The target is a PhoU domain-containing protein from Thioclava dalianensis.

Target sequence: MVLYAELGERGAERVISLAMEDLAETLVGIETAAACGDRAQLTERLSHMEDLADQVGLTSMVVVARDLLNCIASGDGTAQAAVLARLMRVADRSLTEVWDLGDLRL

Starting binder: MSEEEIKREILEELDELEEDLDEAYEESSEIIQEAKSAVAELGRRGPSPEVAALYAKLQIAHLYNIKKYYRLKRIIIELKELVES

All structures and binding changes here are computed predictions, not measurements.

Round 1 makes p.Gln59Asn and p.Tyr70Phe in the starting binder's second helix. Gln59 hydrogen-bonds to target Asp92, and Tyr70 rests against target Ser17, Met20 and Glu21. The predicted outcome is a loss of binding, so the starting design remains the template. Asn59 bonds to target Glu31 instead, while Phe70 adds Val98 and Trp99. Binder Gln33 and His62 take over at Asp92, leaving the loss without an obvious cause.

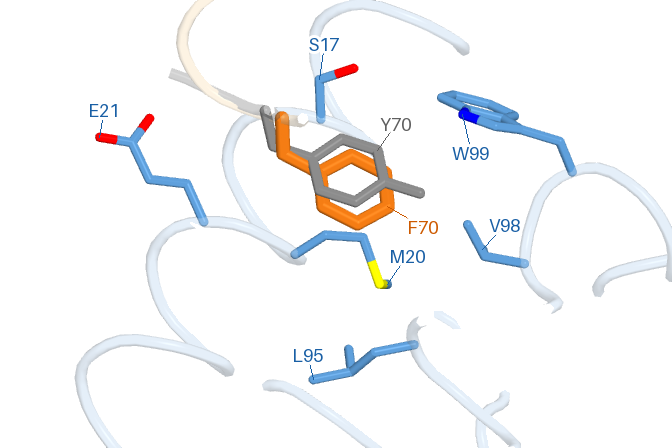
p.Tyr70Phe near target Met20, Glu21 and Trp99, with the old side chain gray, the new one orange and target residues blue. In every panel, a dashed line is a polar contact in that particular model; only those that persist from model to model count as bonds in the text.

Round 2 combines p.Leu63Phe, p.Tyr70Phe and p.Glu81Met, all on helix 2. Leu63 touches target Leu27 and Val28, Tyr70 sits as before, and Glu81 meets target Arg10 and forms a salt bridge with Arg14. After these edits, the binder is predicted to bind tighter and becomes the template. Phe63 reaches target Leu27, Met88, Ala91 and Leu95, Phe70 adds Trp99, and Met81 keeps only Arg10. Burying a ring in that hydrophobic patch plausibly helps, though no edit is tested alone.

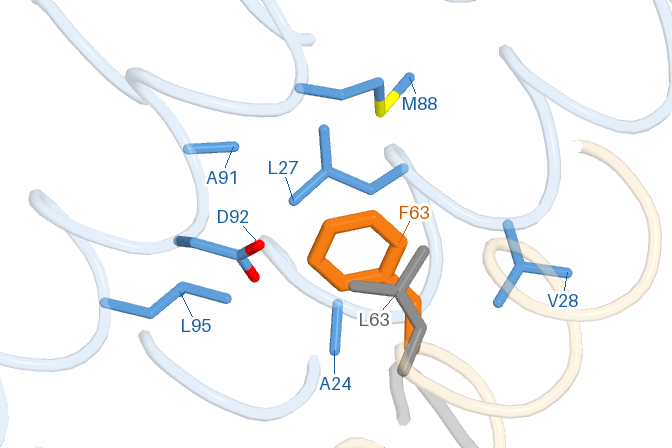
p.Leu63Phe among target Leu27, Met88, Ala91 and Leu95.

Round 3 tries p.Gln59Glu and p.Arg74Gln. Gln59 now lies against target Glu31, while Arg74, on helix 2, touches target Leu18 and pairs with Glu21. The edits leave modelled binding about as before, and the template stays. Glu59 adds target Met88, and Gln74 hydrogen-bonds to Glu21 and the Ser17 backbone. These bonds, with a new salt bridge from binder Lys67 to Glu21, may offset the lost charge pair.

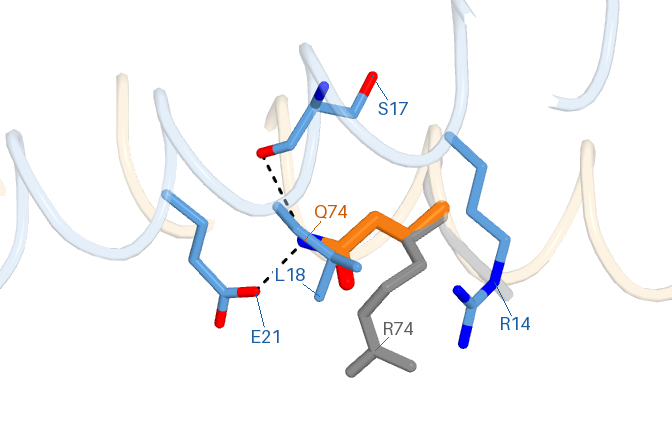
p.Arg74Gln beside target Ser17, Leu18 and Glu21.

Round 4 makes p.Phe63Val and p.Glu84Asp. Phe63 occupies the hydrophobic patch, and Glu84, at the end of helix 2, leans on target Arg10 and forms a salt bridge with it. The computed result is a large loss of binding. Asp84 keeps the bridge, but Val63 touches only target Ala24 and Leu27. Valine is probably too short to span the patch.

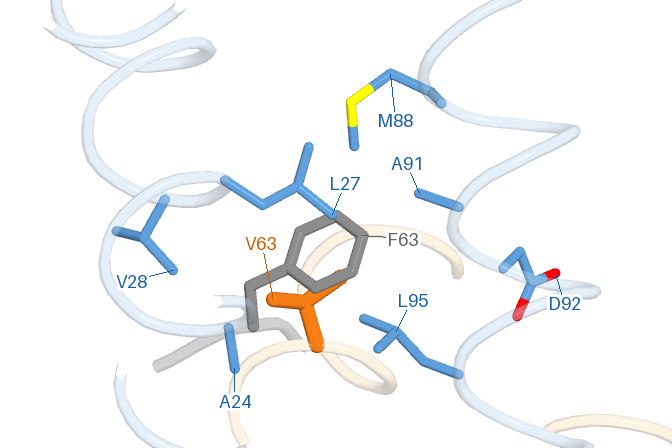
p.Phe63Val near target Ala24, Leu27 and Met88.

Round 5 brings p.Phe63Leu, p.Lys67Tyr and p.Ile77Val to helix 2. Phe63 sits in its patch, Lys67 touches target Ala24 and Glu25, and Ile77 touches target Arg10, Glu13 and Arg14. With these edits, the binder is expected to bind more loosely. Tyr67 adds Glu21 and Val77 keeps the same partners, but Leu63 retains only Leu27, making reduced packing at 63 the likeliest cause.

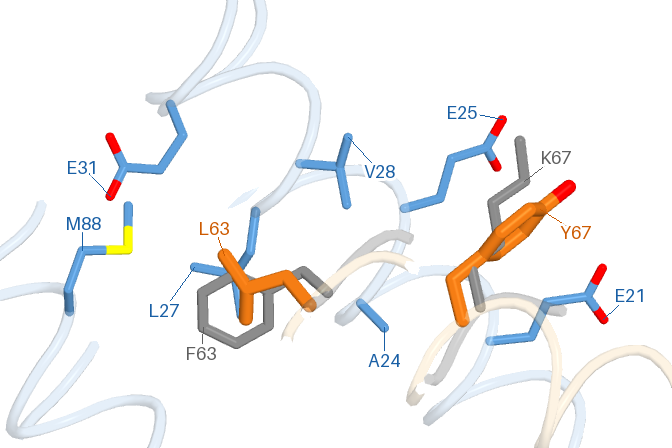
p.Phe63Leu and p.Lys67Tyr near target Ala24, Glu25 and Leu27.

Round 6 tests p.Ile60Thr and p.Ile66Asn on helix 2, where Ile60 rests on target Glu31 and Ile66 on target Ala24. The pair is predicted to make binding far worse. Thr60 only grazes target Val28 and Glu31, and Asn66 shifts to Leu95. Both edits trade hydrophobic surface for polar groups, and an amide beside a leucine may be poorly compensated for shedding its water.

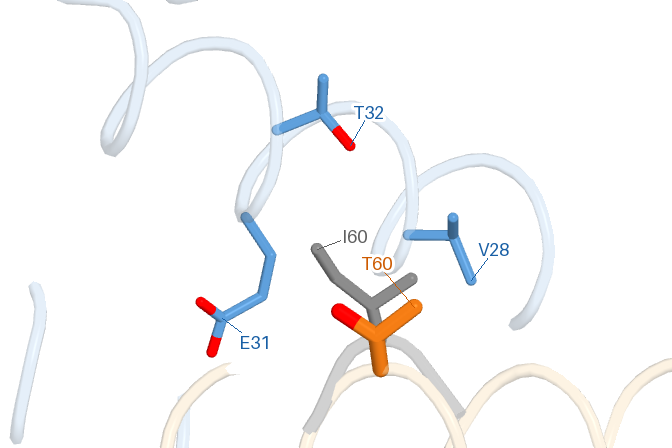
p.Ile60Thr beside target Val28, Glu31 and Thr32.

Round 7 makes p.Phe63Gln and p.Glu84Gln, replacing the ring in the hydrophobic patch and the acid paired with target Arg10. The modelled outcome is a steep loss of binding. Gln63 leaves the patch to hydrogen-bond with target Glu31, and neutral Gln84 hardly reaches Arg10. One hydrogen bond seems poor payment for both the packing and the salt bridge.

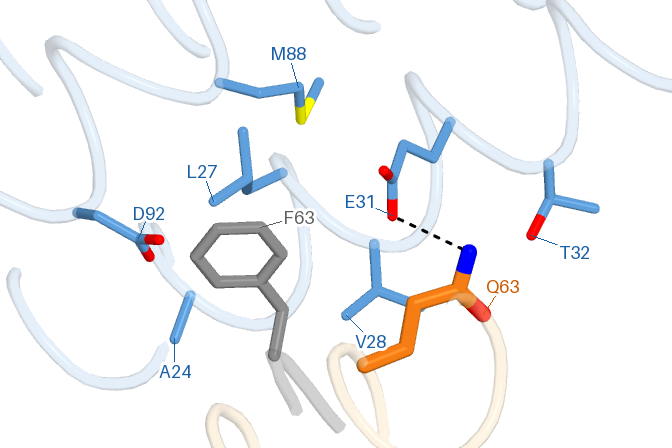
p.Phe63Gln near target Leu27, Glu31 and Met88.

Round 8 pairs p.Tyr64Trp with p.Glu84Lys. Tyr64, on helix 2, just brushes target Val28, and Glu84 holds target Arg10. Afterwards, the binder is predicted to bind more weakly. Trp64 remains marginal, Lys84 finds no stable partner, and binder Lys80 and Met81 also lose Arg10. Repulsion between lysine and arginine may loosen this end of the helix.

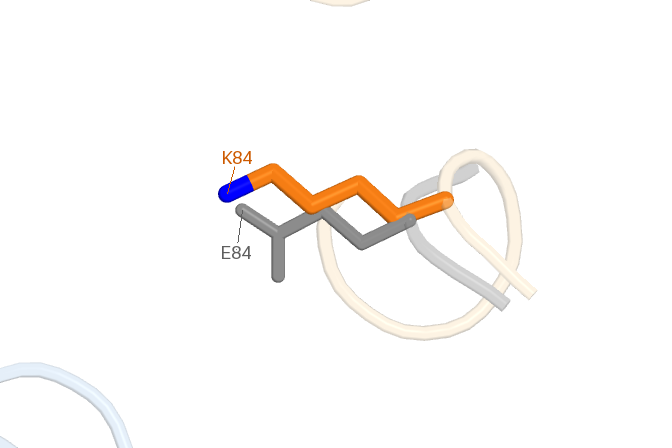
p.Glu84Lys, with the old binder laid onto the new pose and no target residue near enough to draw.

Round 9 combines p.Phe63Tyr, p.Tyr69Trp and p.Phe70Leu. Phe63 fills its patch, Tyr69 on helix 2 skims target Trp99, and Phe70 touches target Ser17, Met20, Glu21 and Trp99. Together the edits are expected to make the binder bind much worse. Tyr63 loses Ala91 but hydrogen-bonds to Asp92 and the Met88 backbone, Trp69 settles against Trp99, and Leu70 loses Ser17. A buried hydroxyl or the missing ring at 70 could be costly, but the contacts do not explain so large a drop.

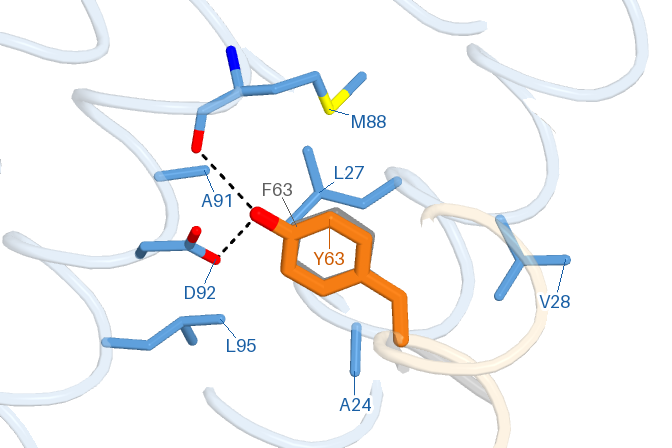
p.Phe63Tyr among target Leu27, Met88, Asp92 and Leu95.

Round 10 makes p.Ala56Ser and p.Ile66Met on helix 2. Ala56 is at the fringe of target Glu31, and Ile66 touches target Ala24. The predicted outcome is a gain in binding, and this design becomes the template. Ser56 hydrogen-bonds to Glu31, and Met66 spans Ala24 and Leu95. The new hydroxyl and the longer, flexible hydrophobic chain may both help, although Phe63 loses Leu95 and binder Lys36 loses its salt bridge to target Asp92.

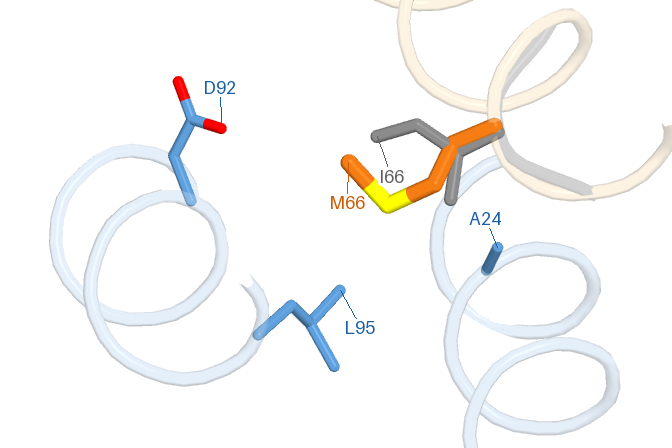
p.Ile66Met near target Ala24, Asp92 and Leu95.

Round 11 tries p.Gln59Arg and p.Ile60Arg. Gln59 touches target Glu31 and Met88, and Ile60 touches Glu31 and Thr32. After the two edits, the binder is expected to bind far more loosely. Arg59 forms a salt bridge with Glu31, but Arg60 makes little contact and binder Ser56 loses its hydrogen bond. Two long, charged neighbors probably disturb a snug fit around Glu31.

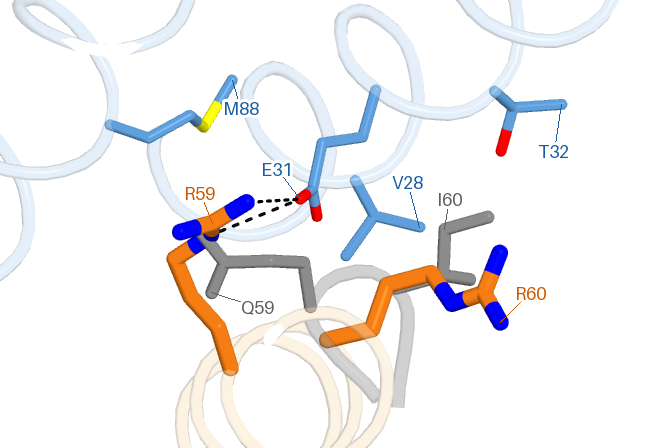
p.Gln59Arg and p.Ile60Arg near target Glu31, Thr32 and Met88.

Round 12 makes p.Lys67Ala and p.Phe70Trp. Lys67 touches target Ala24 and forms a salt bridge with Glu25, while Phe70 covers target Met20, Glu21 and Trp99. These edits improve modelled binding, so both enter the template. Ala67 still touches Ala24 and Glu25, Trp70 extends to Ser17, and binder Arg71 gains a salt bridge to Glu21. The broader ring and that new pair may outweigh the lost lysine bridge.

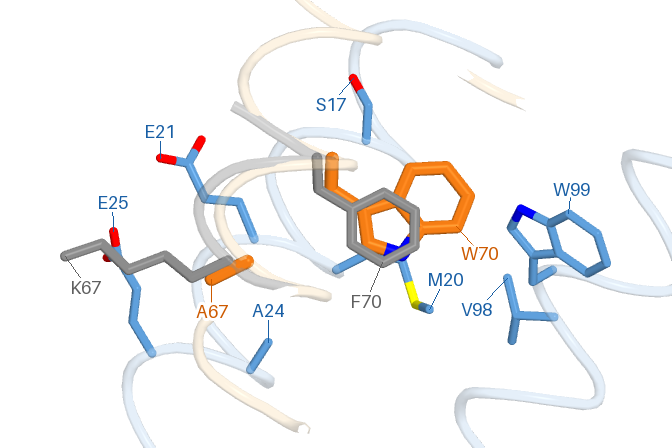
p.Phe70Trp and p.Lys67Ala near target Ser17, Met20, Glu25 and Trp99.

Round 13 tests p.Met66Lys and p.Trp70Phe. Met66 lies across target Ala24 and Leu95, and Trp70 stretches from target Ser17 to Trp99. The computed outcome is a loss of binding. Lys66 trades its packing for a salt bridge to target Asp92, and Phe70 gives up Ser17. Binder Tyr25 and Glu26, on helix 1, lose Trp99, as does the hydrogen bond from Tyr69. Packing here appears worth more than an added charge pair.

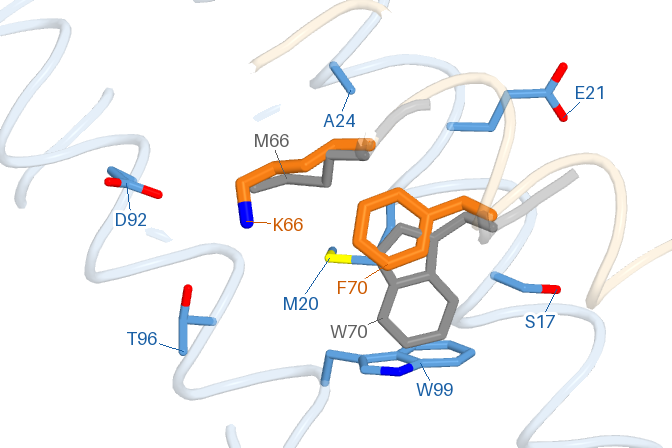
p.Trp70Phe and p.Met66Lys near target Met20, Ala24, Asp92 and Trp99.

Round 14 makes p.Ile60Val and p.Met81Glu, where Ile60 rests on target Glu31 and Met81 on target Arg10. The edited binder is predicted to bind more loosely. Both contacts survive and Glu81 regains its salt bridge to Arg14, though binder Tyr69 loses its hydrogen bond to target Trp99. Reduced hydrophobic bulk may matter, but the contacts give no clear explanation.

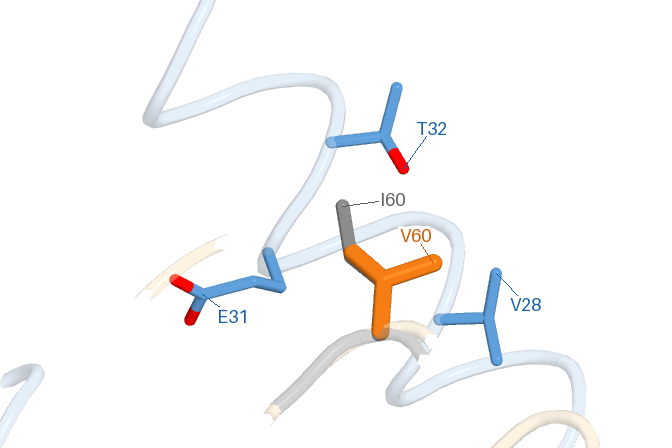
p.Ile60Val beside target Val28, Glu31 and Thr32.

Round 15 pairs p.Gln33Glu with p.Phe63Leu. Gln33, on helix 1, hydrogen-bonds to target Asp92, and Phe63 now touches target Leu27, Met88 and Asp92. These edits are predicted to make binding much worse. Glu33 sets a negative charge beside Asp92, and Leu63 withdraws to Leu27 and Val28. Repulsion and lost packing probably compound each other.

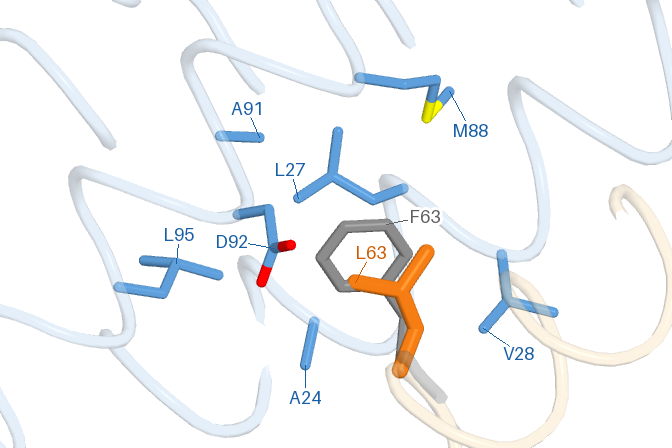
p.Phe63Leu near target Leu27, Val28, Met88 and Asp92.

Round 16 makes p.Gln59Phe and p.Arg74Glu. Gln59 lies against target Glu31, and Arg74 touches target Leu18 and pairs with Glu21. The modelled outcome is a large loss of binding. Phe59 moves to target Met88, Arg89 and Asp92, while Glu74 pairs with Arg14 instead of Glu21. Binder Met66 loses Ala24 and Glu78 loses its packing on Arg14, suggesting that the new contacts unsettle existing ones.

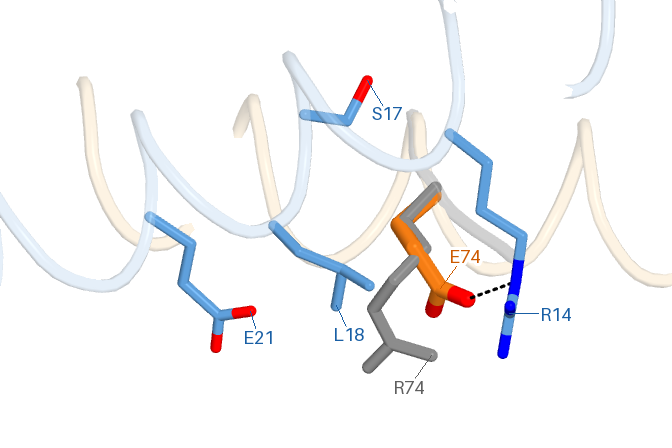
p.Arg74Glu among target Arg14, Ser17, Leu18 and Glu21.

The best design is the template from round 12, carrying p.Ala56Ser, p.Leu63Phe, p.Ile66Met, p.Lys67Ala, p.Tyr70Trp and p.Glu81Met. It is predicted to bind far better than the start, with a confidently modelled interface.

Final binder: MSEEEIKREILEELDELEEDLDEAYEESSEIIQEAKSAVAELGRRGPSPEVAALYSKLQIAHFYNMAKYWRLKRIIIELKMLVES

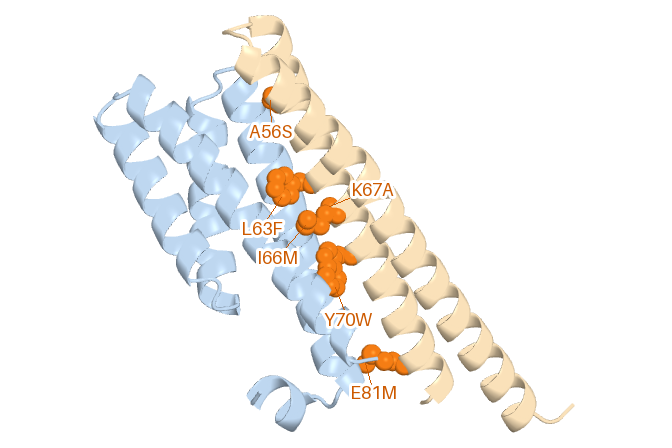
The final complex, with the target pale blue, the binder pale orange and side chains that differ from the start as orange spheres.

Edits always came in groups, so each position's role is inferred. The predictions favor a hydrophobic core on binder helix 2: Phe63 against target Leu27 and Met88, Met66 across Ala24 and Leu95, and Trp70 between Ser17 and Trp99, with a small residue sufficient at 67. Around target Glu31, they favor binder Ser56 as a hydrogen-bond donor, Gln59 and a full-sized Ile60. Toward the helix end, they favor Arg71 and Arg74 facing target Glu21, though glutamine seems tolerated at 74, and Glu78, Met81 and Glu84 facing target Arg14 and Arg10. Binder Gln33 and His62 supply hydrogen bonds to target Asp92.

The predictions disfavor smaller or more polar residues at binder positions 60 and 63, polar or charged ones at 66, bulky ones at 59, acids at 33 and 74, and loss of the acid at 84. On this target, a new salt bridge or hydrogen bond seldom appears to repay lost hydrophobic packing.